The starting design was a 69-residue helical minibinder that laid its third helix against the target, a symmetrical bis(5'-nucleosyl)-tetraphosphatase from Eubacteriales.

Target sequence: MNVKEARELAQKSMSKNRFQHTLGVVEMARKLAGLNAIELEKTLLAAYLHDLAKEVPLERQVELAREWGLLKYPEDETAPYVLHGPLAAYWLEKEKGLSPEIGAAIAHHTLGVPGMSRLEMLIYSADLVEPNRDFPEVDKLREALYDDLEKGTLACMEHTLNYLKQTKQIIHPLTLITYEDLKRRI

Starting binder: MKVTLERFIADADKVTPPEAKAEYEKFKAWLLKDRPGASSEEVFELMMLYKALVYNATGESSDSLNDFF

Modelled complex:
Amino acid sequence: MNVKEARELAQKSMSKNRFQHTLGVVEMARKLAGLNAIELEKTLLAAYLHDLAKEVPLERQVELAREWGLLKYPEDETAPYVLHGPLAAYWLEKEKGLSPEIGAAIAHHTLGVPGMSRLEMLIYSADLVEPNRDFPEVDKLREALYDDLEKGTLACMEHTLNYLKQTKQIIHPLTLITYEDLKRRI
Amino acid sequence: MKVTLERFIADADKVTPPEAKAEYEKFKAWLLKDRPGASSEEVFELMMLYKALVYNATGESSDSLNDFF
């Protein structure tokens, strides 16, 4: 699958508003890839494809994730906003021959994973700070990412953890593990 | 069913809400009654297309802000 095919698949697989977000992630990911000498094709493929499953009905996401053996934590069923990455990665690898490296960046873009690659950090962060985001802290997070991808990603993860705490949402244990792992490595 | 959904999504600006709802009901009926033999991978692909159709036809957004964080 090339970048043009990925763009076309993303555009037909989501609402216009979701695709506008996807274009924003592509724009931010392109900038971060250039600043960090990360391969552009892999970056654009992951960015275009990261949200393919976002608009699949939530109950169906859980059923498919169970069938495909993607449920790893009890929280995967109680905070199912985290399954669209793993679902898309599984389907893209199996049905479209997507490389596991690109699939990993898609699969881990909402929760992270211990030992995140630079591509995984890039996609995680671009999703949070893409140009259409307008929350108060977003410009500060963008500047941190432009300065240092790893430190900026840590700041992005800290922002998400604080948001989940303030809104009394479930904090998935994998995000906590990833945050502590990245914090130790910097 | 896939070809029908793809056509409606490609022409979403020309699709009225009643037309989009009619296609939604056909997909729902297929999913619940007529899909024996479809692989879970095919069901997943159709679910991606189905949700895009509903959002484009109703003006609803997937931008539930809580789903981004």

Every structure and every change in binding described here was predicted by a model rather than measured.

The binder's Phe44 sat in a hydrophobic patch formed by the target's Ala53, Leu64, Trp68, Leu87 and Trp91. A turn along, Met48 met target Ser13, Leu52 and Trp91. Polar contacts flanked the pair, including a salt bridge from binder Glu41 to target Lys94.

The first candidate changed the binder by Ala12Val + Phe44Lys + Leu49Met + Ala52Met. Phe44 occupied its patch, Leu49 touched target Lys12, Ala52 touched target Ser13 and Met14, and Ala12 had no regular partner. The calculation disfavored the set and gave no reliable pose. A charge in the hydrophobic patch was a plausible cause, though not an isolated one.

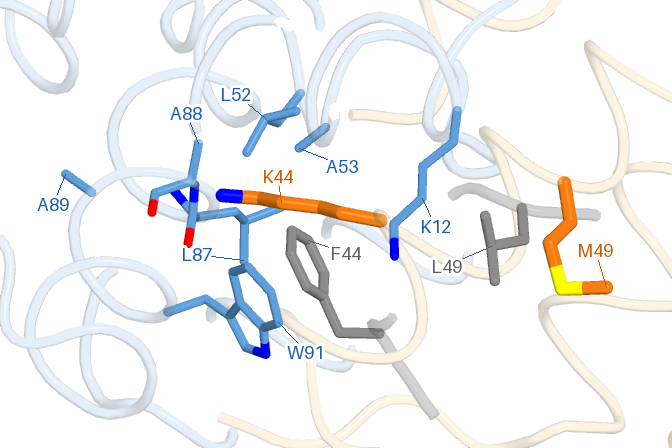
Phe44Lys + Leu49Met near target Lys12, Leu87 and Trp91, with old side chains gray, new ones orange and target residues blue. Here and below, any dashes link polar atoms that lie close in one sampled model; the description keeps to bonds found in a majority of the models.

Phe44Val alone replaced the ring in that patch with a small branched side chain. It was disfavored, and the binder could not be placed with confidence. Hydrophobicity apparently needed the ring's reach to go with it.

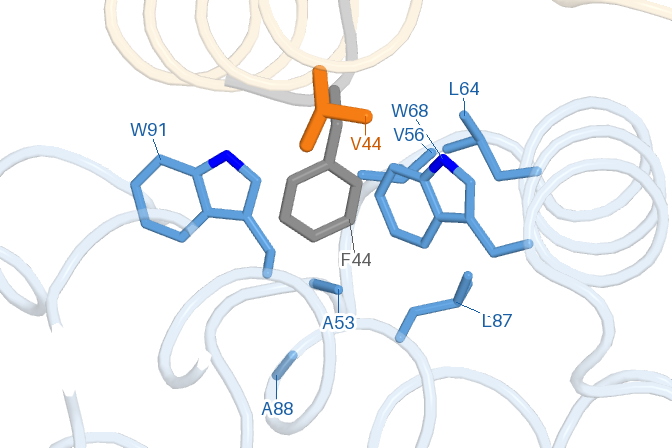
Phe44Val among target Ala53, Leu64, Trp68, Leu87 and Trp91.

Lys21Arg altered a second-helix residue with no lasting target contact. It was strongly favored and became the incumbent, the design to beat. Arg21 made no steady contact either, but the pose shifted: binder Val3 reached target Leu64, Asp11 formed a salt bridge with target Arg60, and Arg7 approached that same positive charge. Some packing on the target's tryptophans was lost. The contacts did not reveal why this mutation moved the binder.

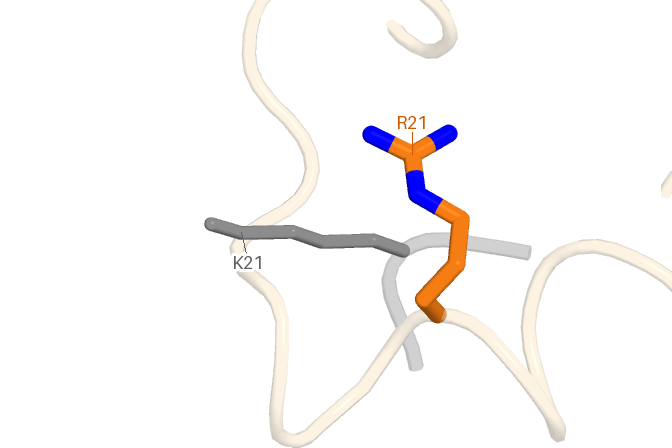
Lys21Arg, with no target residue close enough to draw.

Next, Lys51Leu replaced a lysine that lay against target Glu55 and hydrogen-bonded to its backbone. The calculation disfavored it. Leucine settled against target Val56 and Pro57, which perhaps suited the pose less well than staying beside Glu55.

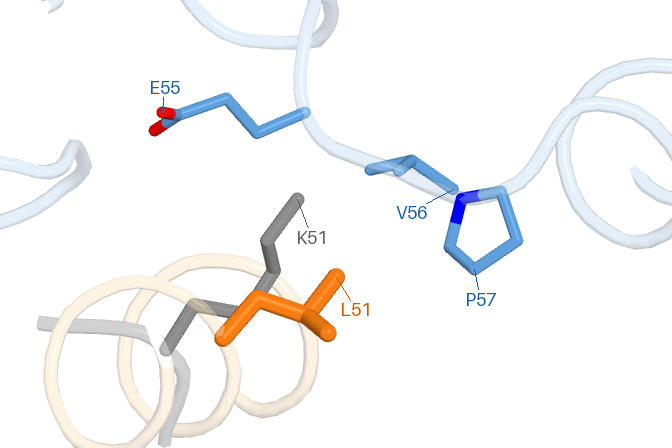
Lys51Leu beside target Glu55, Val56 and Pro57.

Glu41Arg reversed a charge that paired with target Lys94, on a residue also hydrogen-bonded to target Trp68 and Tyr90. The calculation was essentially indifferent, and the incumbent stayed. Arginine paired with target Glu95 instead, suggesting that this mixed-charge edge could accommodate either sign.

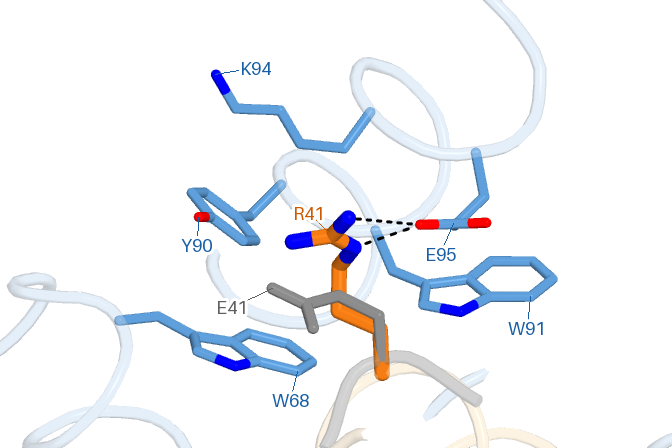
Glu41Arg near target Trp68, Tyr90, Lys94 and Glu95.

Met48Pro changed the residue resting on target Ser13, Leu52 and Trp91. This candidate was heavily disfavored, with no dependable pose. Proline lacks both methionine's length and a backbone amide hydrogen, so it probably cost packing while disturbing the main helix.

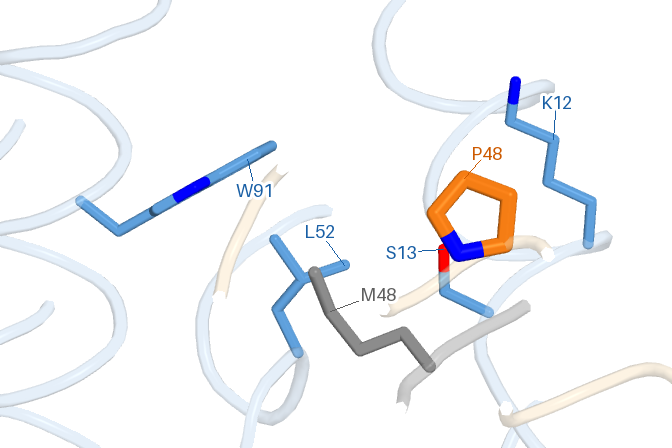
Met48Pro facing target Ser13, Leu52 and Trp91.

In the fourth helix, Leu65Glu replaced a leucine that only grazed target Tyr163. Favored by the calculation, it joined Lys21Arg in the incumbent. Glu65 found no regular partner, and binder Asn66 and Asp67 lost polar contacts. Glutamate may have suited an exposed position better, but the contacts did not explain the gain.

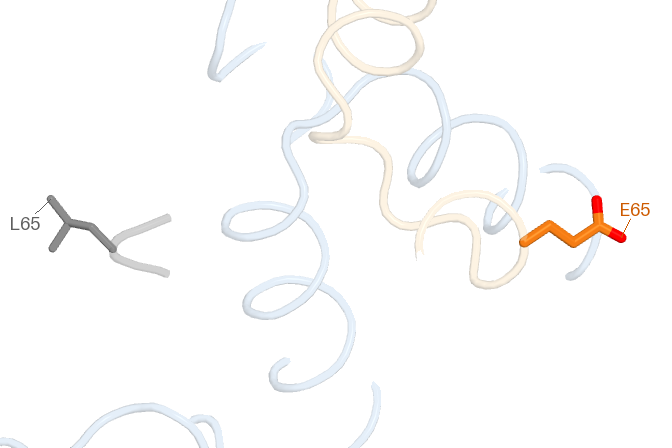
Leu65Glu, with no target residue within drawing range.

Phe44Val was then tried on this incumbent, where the ring touched target Ala53, Val56, Trp68 and Trp91. The calculation strongly disfavored it. Again no trustworthy pose emerged, reinforcing the inference that the patch needed a large side chain.

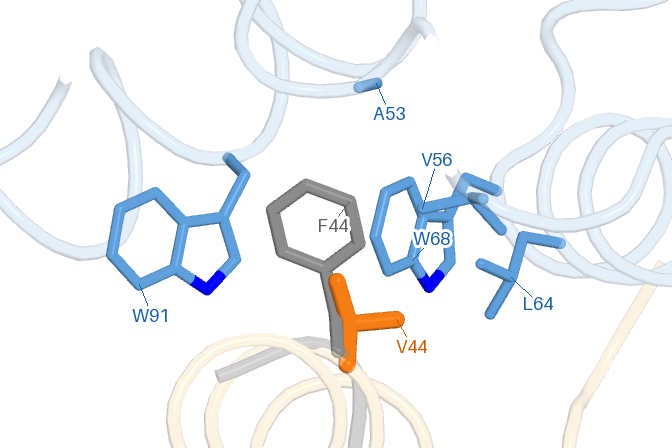
Phe44Val amid target Ala53, Val56, Trp68 and Trp91.

Asp11Val changed the first-helix partner of target Arg60. It was strongly disfavored, and the binder's placement became uncertain. Valine cannot form the salt bridge, which may have been steadying this pose.

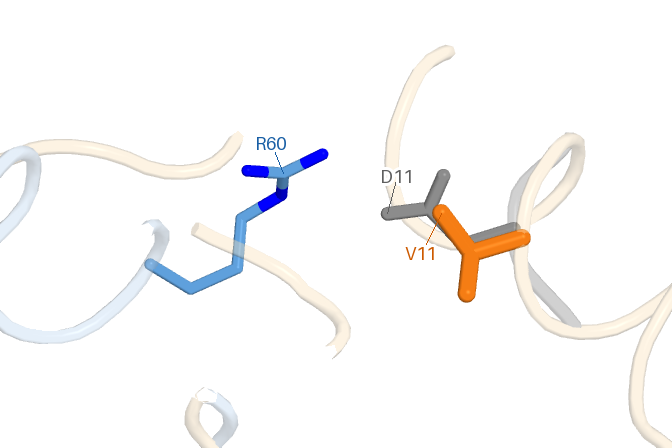
Asp11Val opposite target Arg60.

Glu45Pro replaced a residue that leaned on target Trp91 and paired with target Lys96. The calculation disfavored it by a wide margin. Proline still touched Trp91, but the salt bridge vanished and binder Met48 lost its own Trp91 contact, consistent with a distorted helix.

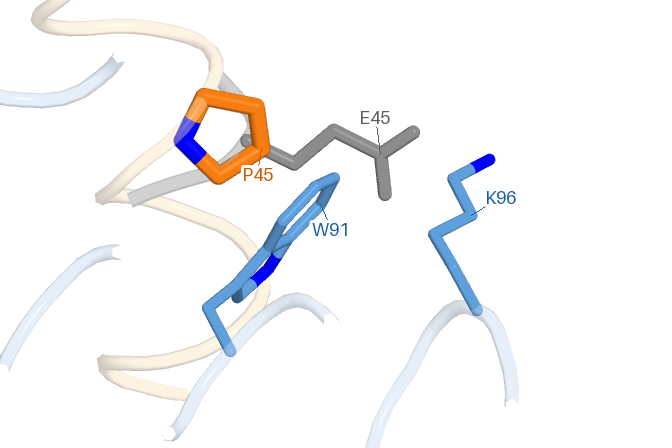
Glu45Pro beside target Trp91 and Lys96.

Another candidate combined Glu41Ile + Glu45Asp + Met48Arg + Glu60Gln. Glu41 and Glu45 paired with target Lys94 and Lys96, Met48 lay on target Ser13, Leu52 and Trp91, and Glu60 shared a backbone hydrogen bond with target Lys16. The combination was strongly disfavored. Those salt bridges and the backbone bond disappeared, while Arg48 hydrogen-bonded to Ser13 but left Trp91. Any of these losses could have contributed.

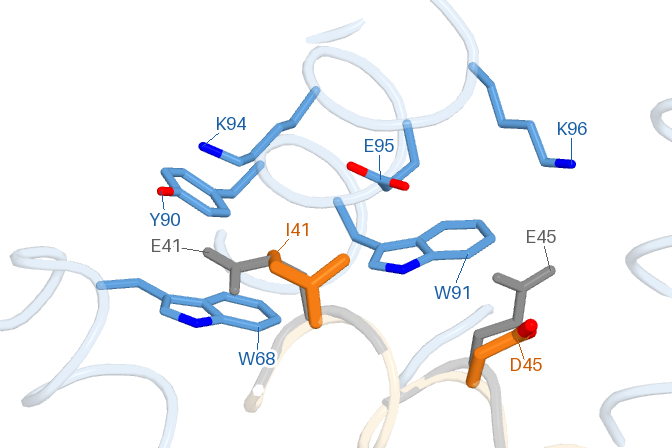
Glu41Ile + Glu45Asp near target Trp91, Lys94 and Lys96.

Val3Leu + Arg7Gly + Glu41Arg + Tyr55Ile spanned the interface. Val3 touched target Glu63, Leu64 and Glu67, Arg7 and Glu41 paired with target Glu63 and Lys94, and Tyr55 met target Met14, Ser15 and Glu55. The calculation heavily disfavored the set and settled on no convincing pose. Since Glu41Arg alone had been tolerated earlier, suspicion fell on the others, including a glycine that could loosen the first helix.

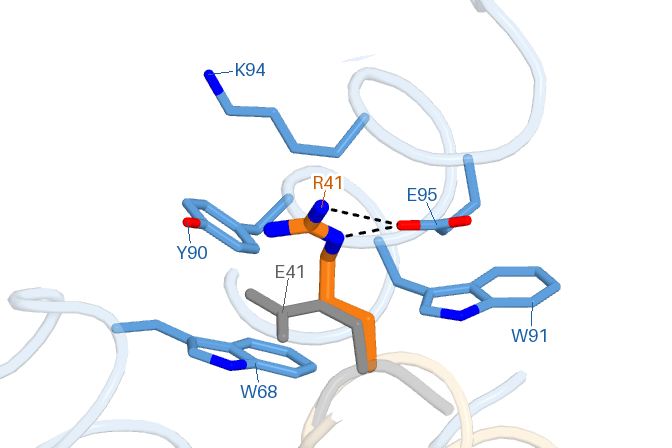
Glu41Arg from this combination, near target Trp68, Trp91, Lys94 and Glu95.

Then came Lys2Val + Asp11Glu + Ser40Ala + Ala52Gly. Lys2 touched target Glu67, Asp11 paired with target Arg60, Ser40 hydrogen-bonded to target Glu67 and Trp68, and Ala52 touched target Lys12. This candidate was strongly disfavored. In a shifted pose, Val2 met target Glu63, Glu11 had no steady partner, and Ala40 and Gly52 merely brushed the surface. The lost polar links were a possible cause, though no single mutation could be blamed.

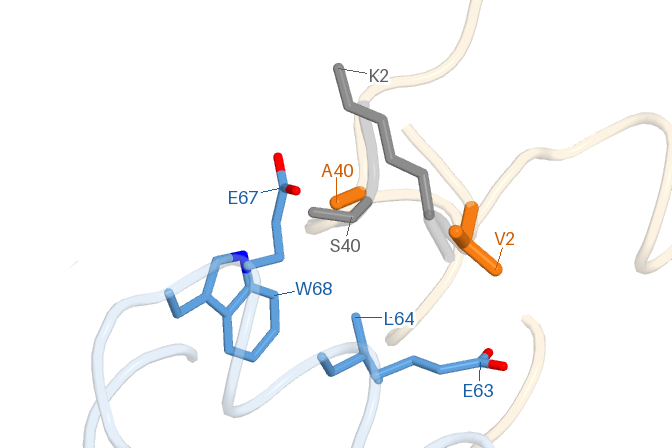
Ser40Ala + Lys2Val near target Glu63, Leu64, Glu67 and Trp68.

In Leu46Phe + Lys51Ala + Leu53Met + Asn66Asp, only Lys51 had been touching the target, and by now just lightly, at Ser13 and Glu55. The calculation favored the set, and all four mutations entered the incumbent. Ala51 rested on Glu55, while the other three made no steady contact. The pose shifted, bringing binder Phe44 onto target Leu64 and Leu87 but breaking the bridge from binder Glu45 to target Lys96. Better seating of the ring may have helped, though the credit belonged to the group.

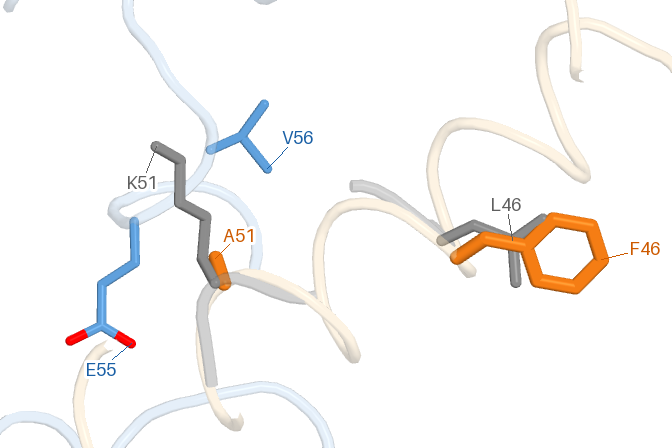
Lys51Ala + Leu46Phe, with target Glu55 and Val56.

Met47Tyr put a ring where methionine lay against target Val56 and Arg60. It was strongly disfavored by the calculation, leaving no reliable pose. Tyrosine may have been too broad and rigid for that space.

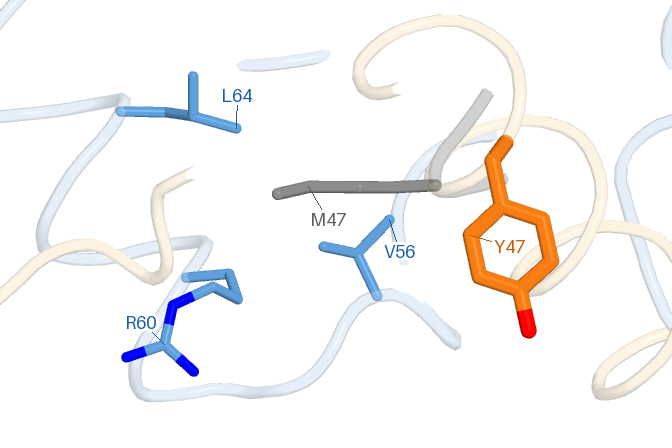
Met47Tyr near target Val56, Arg60 and Leu64.

The best design overall thus carried Lys21Arg + Leu46Phe + Lys51Ala + Leu53Met + Leu65Glu + Asn66Asp. It was strongly favored over the start, with a confidently predicted interface.

Final binder: MKVTLERFIADADKVTPPEARAEYEKFKAWLLKDRPGASSEEVFEFMMLYAAMVYNATGESSDSEDDFF

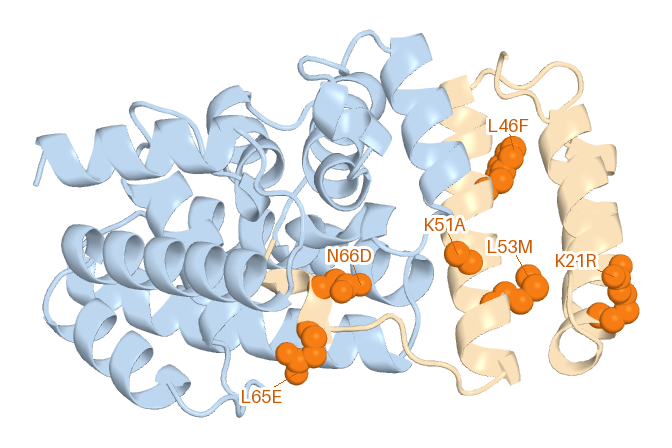
The final complex, with the target pale blue, the binder pale orange and side chains that differ from the start as orange spheres.

Against this target, the predictions favored an unbroken third helix presenting a large hydrophobic ring at binder position 44, near target Trp68 and Trp91, with flexible methionines at 47 and 48. Around that core, the best design kept a hydrogen-bonding serine at 40, a long charged residue at 41, where either sign was tolerated, and a small alanine at 51. Binder Phe68 and Phe69 added packing around target Tyr163, though neither was tested. Aspartate at 11 appeared to matter while it paired with target Arg60, a contact absent from the final pose.

The predictions argued against prolines in the third helix, a small or charged residue at 44, tyrosine at 47 and leucine at 51. The favored candidates left the core residues in place and mostly changed positions outside the interface, in two cases altering how the binder sat.